# Recognizing a mixed charged and nonpolar surface on an A/B barrel domain

A surface that mixes charged and nonpolar side chains makes two demands on a partner. Nonpolar groups must be covered closely, while charged groups need either water or a compensating polar contact. A bacterial stress responsive A/B barrel domain poses this problem to an 86-residue minibinder, at a site built mainly from helix and neighboring strands. Every structure here, and every gain, loss or neutral effect, is a computational estimate rather than a measurement.

Target sequence: MKAPPKIMIYHLVWFKLNEEISRDEIAELEANLKEMTPQIPQIIELEAGEDFSGRSRGFSFGLSVKFASREDSQIYDKHEAHQAFIAKSRKFWTDVMALDFEV

Starting binder: NNDEEEDERMLRVLARLFEEDAEVRRAAEDIMRVKGYSEEEVRKALLIIFKVAGRIGLFKEALSSEEGYERFRREVLQSLEDILAI

The two are predicted to dock like this:
Amino acid sequence: MKAPPKIMIYHLVWFKLNEEISRDEIAELEANLKEMTPQIPQIIELEAGEDFSGRSRGFSFGLSVKFASREDSQIYDKHEAHQAFIAKSRKFWTDVMALDFEV
Amino acid sequence: NNDEEEDERMLRVLARLFEEDAEVRRAAEDIMRVKGYSEEEVRKALLIIFKVAGRIGLFKEALSSEEGYERFRREVLQSLEDILAI
Repeated sequence: MKAPPKIMIYHLVWFKLNEEISRDEIAELEANLKEMTPQIPQIIELEAGEDFSGRSRGFSFGLSVKFASREDSQIYDKHEAHQAFIAKSRKFWTDVMALDFEV
Repeated sequence: NNDEEEDERMLRVLARLFEEDAEVRRAAEDIMRVKGYSEEEVRKALLIIFKVAGRIGLFKEALSSEEGYERFRREVLQSLEDILAI
């Protein structure tokens, strides 16, 4: 018997990085995401990287986070490790956009 | 201990700020509505962000002068924007 389809939540974030951001600073941003991820069991998958298309209107760094449910995404939102990521990393961006959708 | 006392002091200052400042209260209420936080959870998130950033002491400046109040208020608003978006 097959299990019912799993509801999946995608949390997408676009960061407008500081104009003069260095390669070392981008690596630190990526390292902060890697530090956060194992602390939050509700994260099914997290991927991040720089835009290569030139079509992002200056939002040059993307983040995709996948959850099993809306409840799991709320646990992520409130998680201390997520808040620590914000605290350590907000110096690297001047703006941010987010989009959540259900599949 | 001293760290726990400081944490509690900051949480009380945030509670007062949420009551007294309409812009800060509205930003916190947006997080509660959109992301399902309680008010206490919003204040805890701010505490953690300020502690990790090494800026927990800014609340003391808010108690000392008008300029200190504005700096603390601005940092709180920026943090609330980040919490809502990320």

In the starting model, binder K35, E41 and K44 form salt bridges with target D77, K78 and E80, respectively. The binder's third helix lies against target Q83, A84 and A87, its fifth helix meets target R90, and its terminal I86 rests among target F15, I86, W93 and V96. Each step makes one change to the reference, the best design so far, and is compared with it.

## Step 1: E to R at position 41

Against the target, E to R at position 41 makes for a far worse predicted binder. E41, in the third helix, lies against target K78 and forms a salt bridge with it. The variant cannot be placed reliably, so its contacts are unknown, though repulsion between arginine and lysine is a plausible cause. E41 stays.

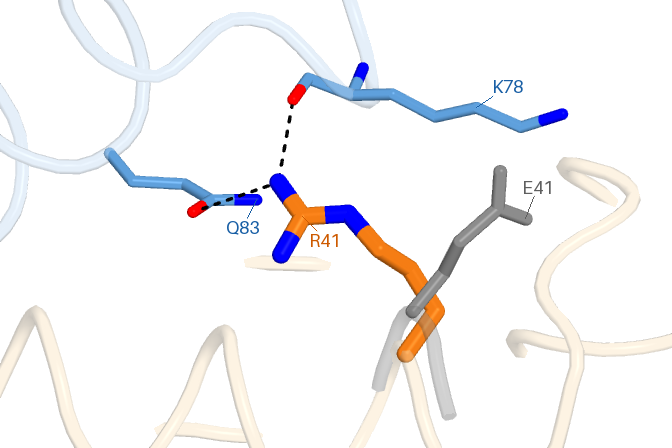
E to R at binder position 41, with the old side chain in gray, the new one in orange and target K78 and Q83 in blue. In every panel, a dashed line is a polar contact in that particular model; the text follows the consensus of the predictions, so the two can differ.

## Step 2: A to W at position 45

Binding is evaluated for A to W at position 45, which is predicted to hurt it. Both side chains rest on target Q83. Binder I86 gains contacts with target Y76 and F85, but binder E41 stops packing against target K78, and binder K44 and I48 lose target E80. The bulky ring probably disturbs the seating of the third helix. Alanine is retained.

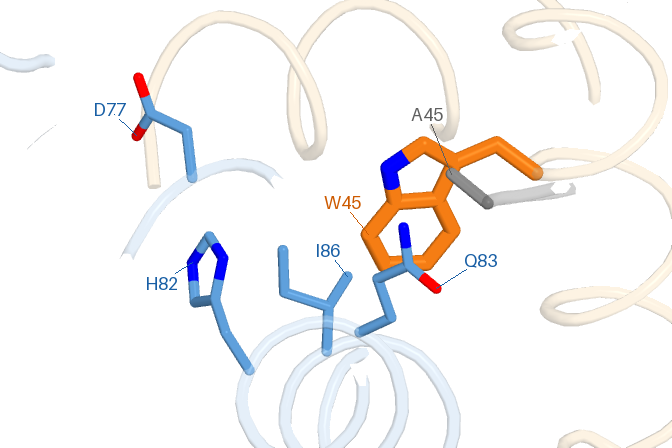
A to W at binder position 45, beside target D77, H82, Q83 and I86.

## Step 3: I to L at position 83

The change is I to L at position 83, and the computed verdict is stabilizing for binding. In the fifth helix, isoleucine only grazes target I86, while leucine grazes both that residue and target Q83. The backbone of binder I86 gains a hydrogen bond to target Y76, and binder K44 loses its salt bridge. Moving the side chain's branch point may let the terminus settle better. L83 enters the reference.

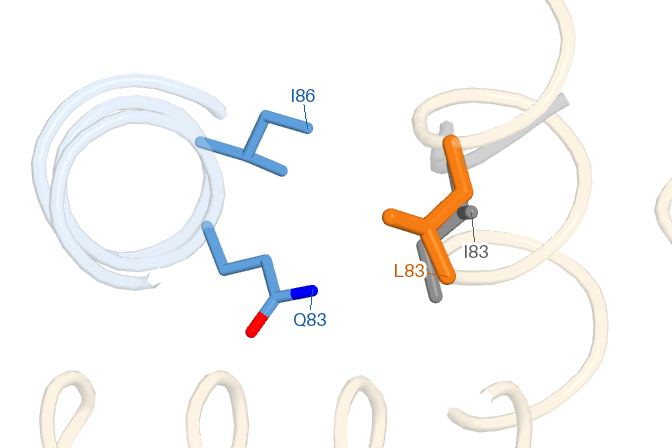
I to L at binder position 83, beside target Q83 and I86.

## Step 4: A to L at position 85

A to L at position 85 makes for a better binder in the prediction. Alanine, at the end of the fifth helix, touches target V96, and leucine reaches A98 on the same strand as well. Covering more nonpolar surface is a likely benefit. Binder R55 also no longer sits near the like charge of target R90, which may contribute. L85 is carried forward.

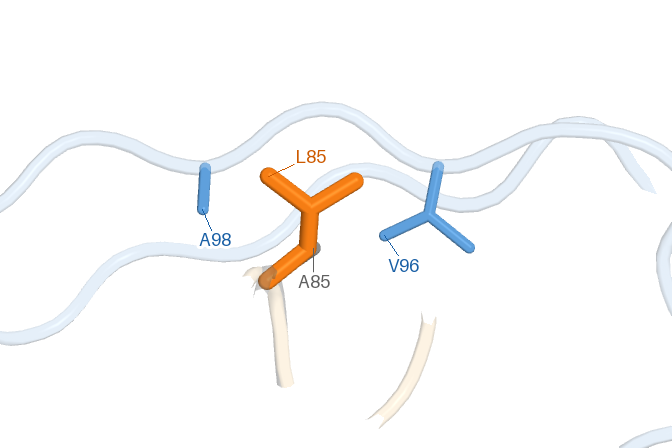
A to L at binder position 85, with target V96 and A98.

## Step 5: Q to M at position 78

When modelled, Q to M at position 78 neither helps nor hurts binding. Glutamine in the fifth helix hardly reaches target R90, whereas methionine lies against it. Contact with a flexible, charged side chain may be worth too little to register. The reference keeps Q78.

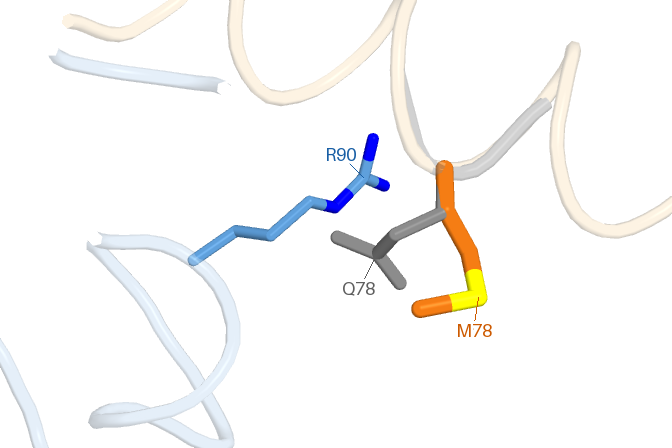
Q to M at binder position 78, with target R90.

## Step 6: A to R at position 45

For A to R at position 45, the predicted verdict is strongly destabilizing for binding. Arginine keeps the contact with target Q83 and adds a hydrogen bond to the backbone of target K78. However, binder G36 loses its hydrogen bond to that lysine, binder E41 its packing against it, and binder Y37 its packing against target D77. As with tryptophan, a large residue here seems to displace its neighbors. A45 stays.

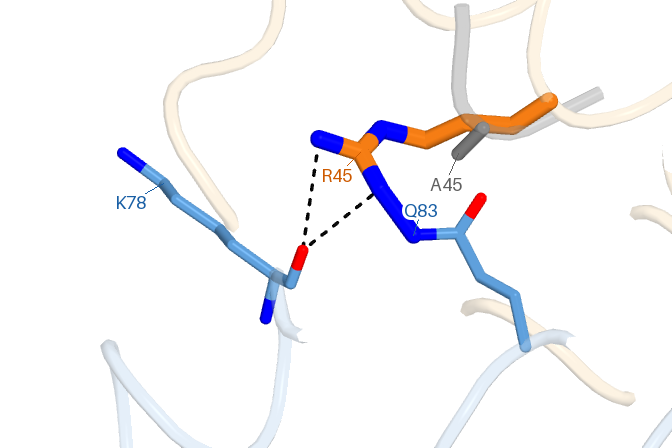
A to R at binder position 45, near target K78 and Q83.

## Step 7: A to G at position 53

Against the target, A to G at position 53 leaves predicted binding essentially unchanged. Alanine in the third helix rests on target A87, which glycine only brushes. The methyl group evidently contributes little, and the reference remains as it is.

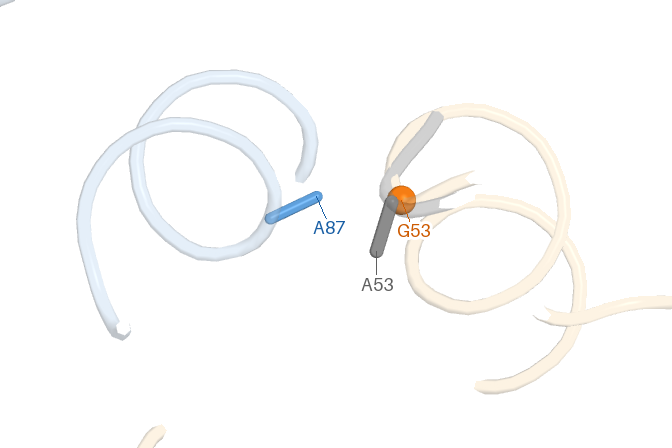
A to G at binder position 53, opposite target A87.

## Step 8: E to Y at position 75

Binding is computed for E to Y at position 75, which neither helps nor hurts it. The salt bridge to target R90 gives way to packing against target A87 and R90 and a hydrogen bond to the A87 backbone. Binder Y37 gains hydrogen bonds to target D77 and Q83, and binder I48 reaches target A84, while binder I49 and A53 lose their packing. Gains and losses appear to cancel, and E75 is kept.

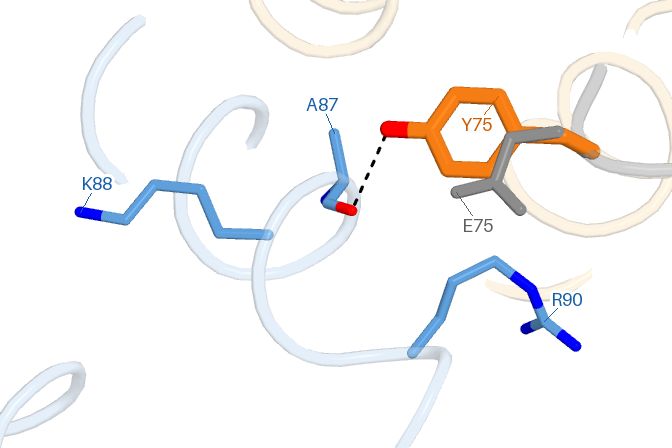
E to Y at binder position 75, with the old binder laid onto the new pose beside target A87, K88 and R90.

## Step 9: V to D at position 52

The change is V to D at position 52, and the prediction is that it destabilizes binding. Valine in the third helix covers target A84, A87 and K88, but aspartate retains only A87 and forms no salt bridge with K88. Binder I49 loses target Q83 and binder A53 loses target A87, although binder R55 gains contacts with target A87 and R90. A carboxylate probably pays too much to shed water against this largely nonpolar patch. V52 stays.

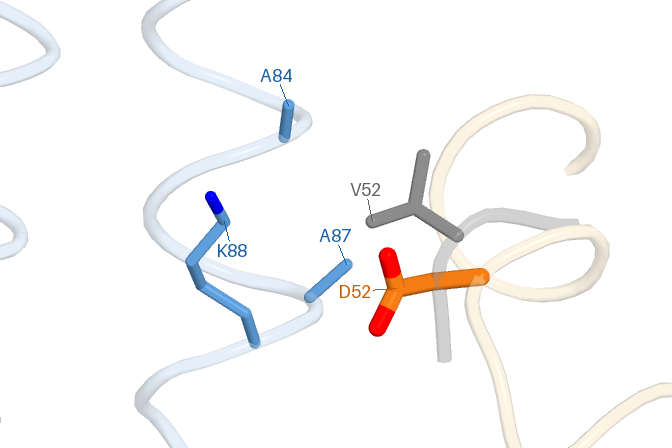
V to D at binder position 52, facing target A84, A87 and K88.

## Step 10: A to Y at position 53

A to Y at position 53 is expected to make a much worse binder. Tyrosine keeps alanine's contact with target A87 and adds target R90, so the contacts alone do not explain the loss. The ring may be too large for the space between the helices. The change is dropped.

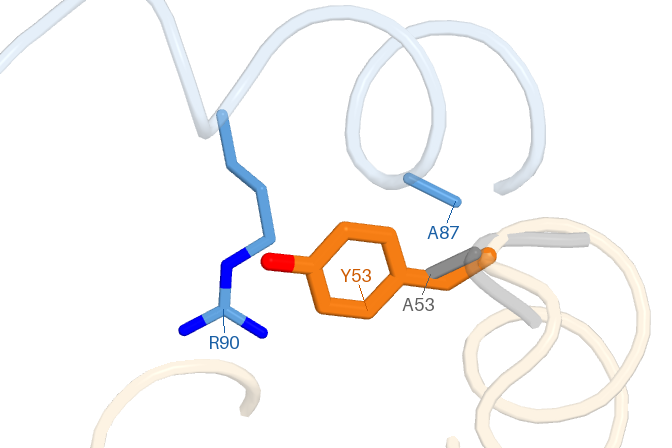
A to Y at binder position 53, with target A87 and R90.

## Step 11: Y to F at position 37

Binding is evaluated for Y to F at position 37, which is predicted to help it. In this binder loop, either ring lies against target D77 and K78, but phenylalanine lacks the hydroxyl that bonds to the D77 backbone. The contacts offer no direct reason for the gain. One possibility is that the hydrogen bond does not repay the cost of taking the hydroxyl out of water. F37 joins L83 and L85 in the reference.

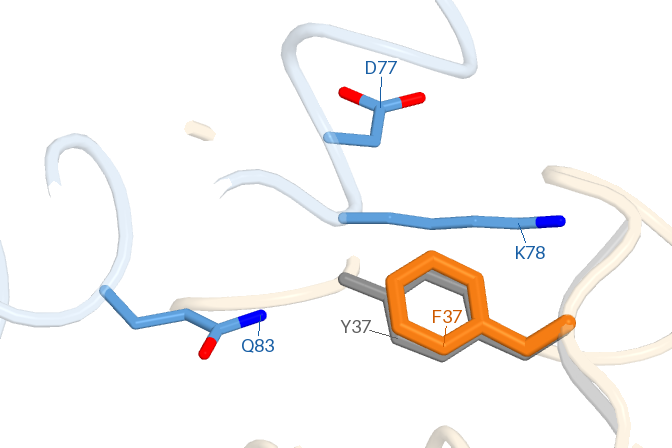
Y to F at binder position 37, beside target D77, K78 and Q83.

## Step 12: A to G at position 53

For A to G at position 53, now alongside binder F37, the computed verdict is neutral for binding. Alanine in this reference only skims target A87 and R90, and glycine skims A87 alone. Binder D82 gains a salt bridge to target R90 without a clear net benefit. A53 stays.

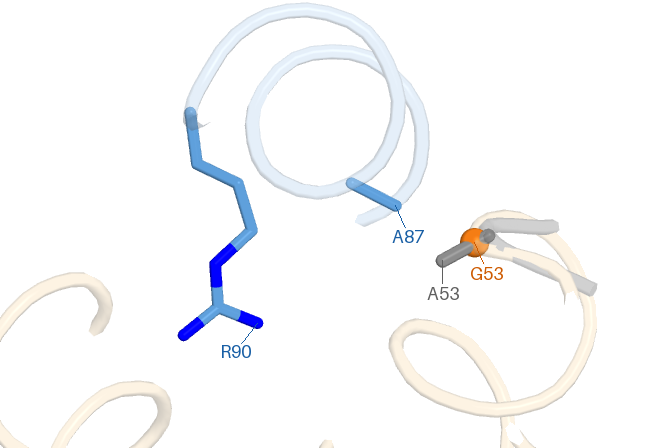
A to G at binder position 53, near target A87 and R90.

## Step 13: I to F at position 86

Against the target, I to F at position 86 makes for a far poorer predicted binder. The ring keeps isoleucine's nonpolar partners and adds target F85. Yet the terminal backbone loses its hydrogen bonds to target Y76 and H82, keeping only H11, and binder L85 loses target A98. A salt bridge from binder D82 to target R90 and the separation of binder E81 from target D95 do not compensate. The larger side chain probably pulls the terminus out of position, and isoleucine is retained.

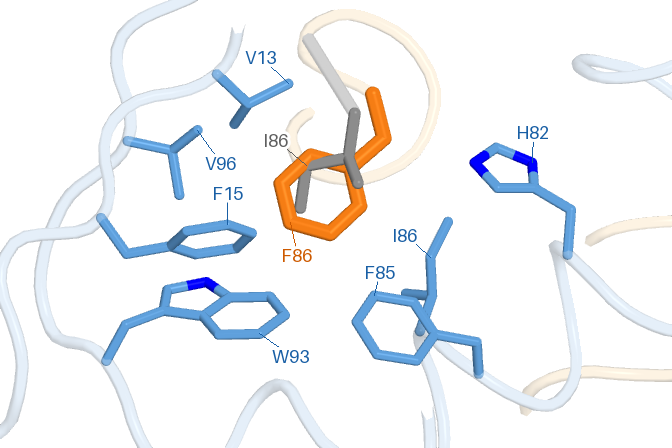
I to F at binder position 86, among target V13, F15, H82, F85, I86, W93 and V96.

## Step 14: K to F at position 35

When modelled, K to F at position 35 hurts binding severely. Lysine in the second helix both touches target D77 and pairs with its charge. Phenylalanine preserves only the touch, which suggests that the charge is what matters beside this carboxylate. K35 stays.

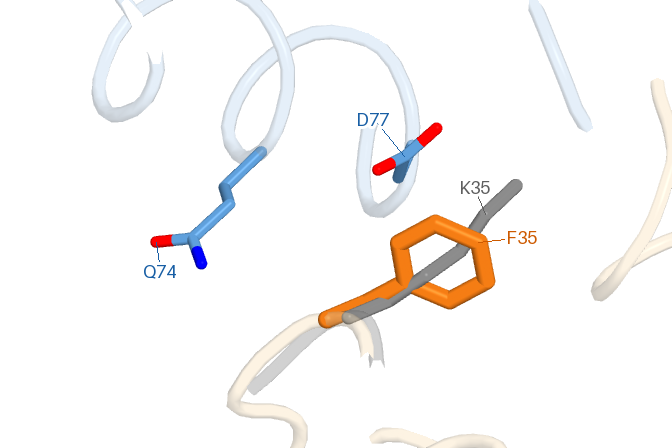
K to F at binder position 35, with target Q74 and D77.

## Step 15: A to F at position 53

The change is A to F at position 53, and the predicted verdict is destabilizing for binding. Alanine's faint contacts with target A87 and R90 give way to firmer packing against R90, which binder Q78 now meets too. These contacts do not account for the decline, but tyrosine's result also points to bulk as the difficulty. Alanine is kept.

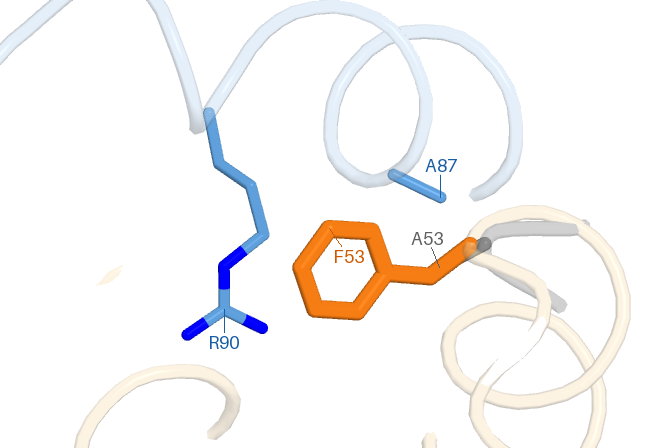
A to F at binder position 53, beside target A87 and R90.

## Step 16: K to R at position 44

K to R at position 44 makes for a binder of about the same predicted strength. Lysine has no persistent target contact in this reference, and arginine finds none either. Exchanging one unengaged positive side chain for another seems to matter little, and K44 stays.

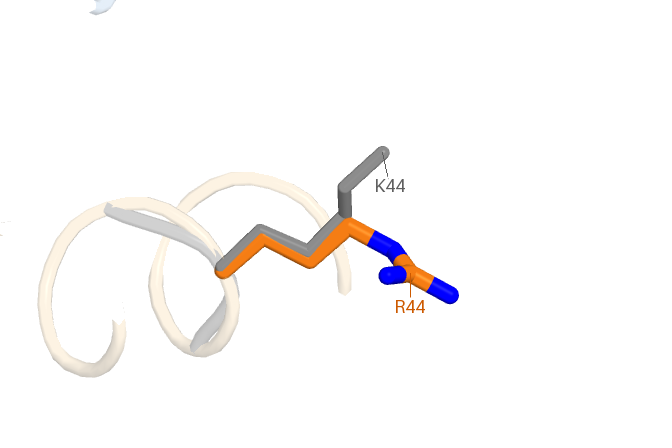
K to R at binder position 44, with no target residue close enough to be drawn.

## The design with F37, L83 and L85

The best design combines I to L at position 83, A to L at position 85 and Y to F at position 37. It is predicted to bind far better than the starting design, and its interface is modelled with confidence.

Final binder: NNDEEEDERMLRVLARLFEEDAEVRRAAEDIMRVKGFSEEEVRKALLIIFKVAGRIGLFKEALSSEEGYERFRREVLQSLEDLLLI

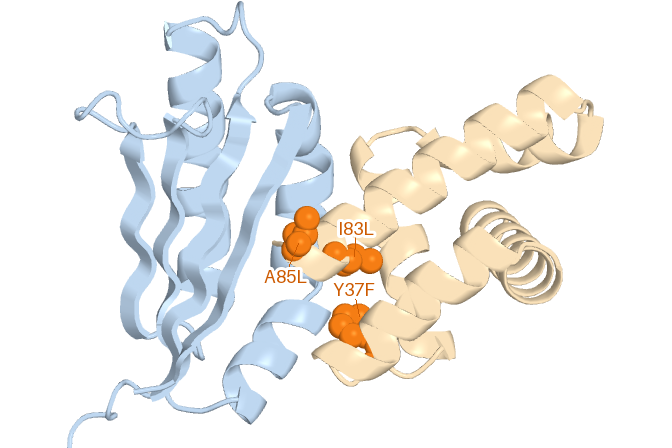
The whole final complex, with the target in pale blue, the binder in pale orange and the side chains that differ from the start as orange spheres.

## What this target wants from a binder

At target D77 and K78, the predictions favor complementary charges: positive at binder position 35 and negative at 41. Between them, binder G36 supplies a backbone hydrogen bond, and phenylalanine is preferred to tyrosine at 37.

Along the target helix, the favored binder has small residues at 45 and 53, with nonpolar packing from I48, I49 and V52. Binder E75 and S79 give target R90 polar partners, although tyrosine serves about equally at 75, and extra packing against that arginine brings no predicted gain. At the binder's end, the predictions favor leucine at 83, leucine at 85 to cover target V96 and A98, and isoleucine at 86, with its backbone bonded to target H11, Y76 and H82.

The predictions argue against reversing the charge at binder position 41, replacing the lysine at 35 with a nonpolar ring, putting a carboxylate at 52, or adding bulk at 45, 53 or 86. A larger side chain can add a contact of its own while costing its neighbors theirs, so each change has to be judged across the whole interface.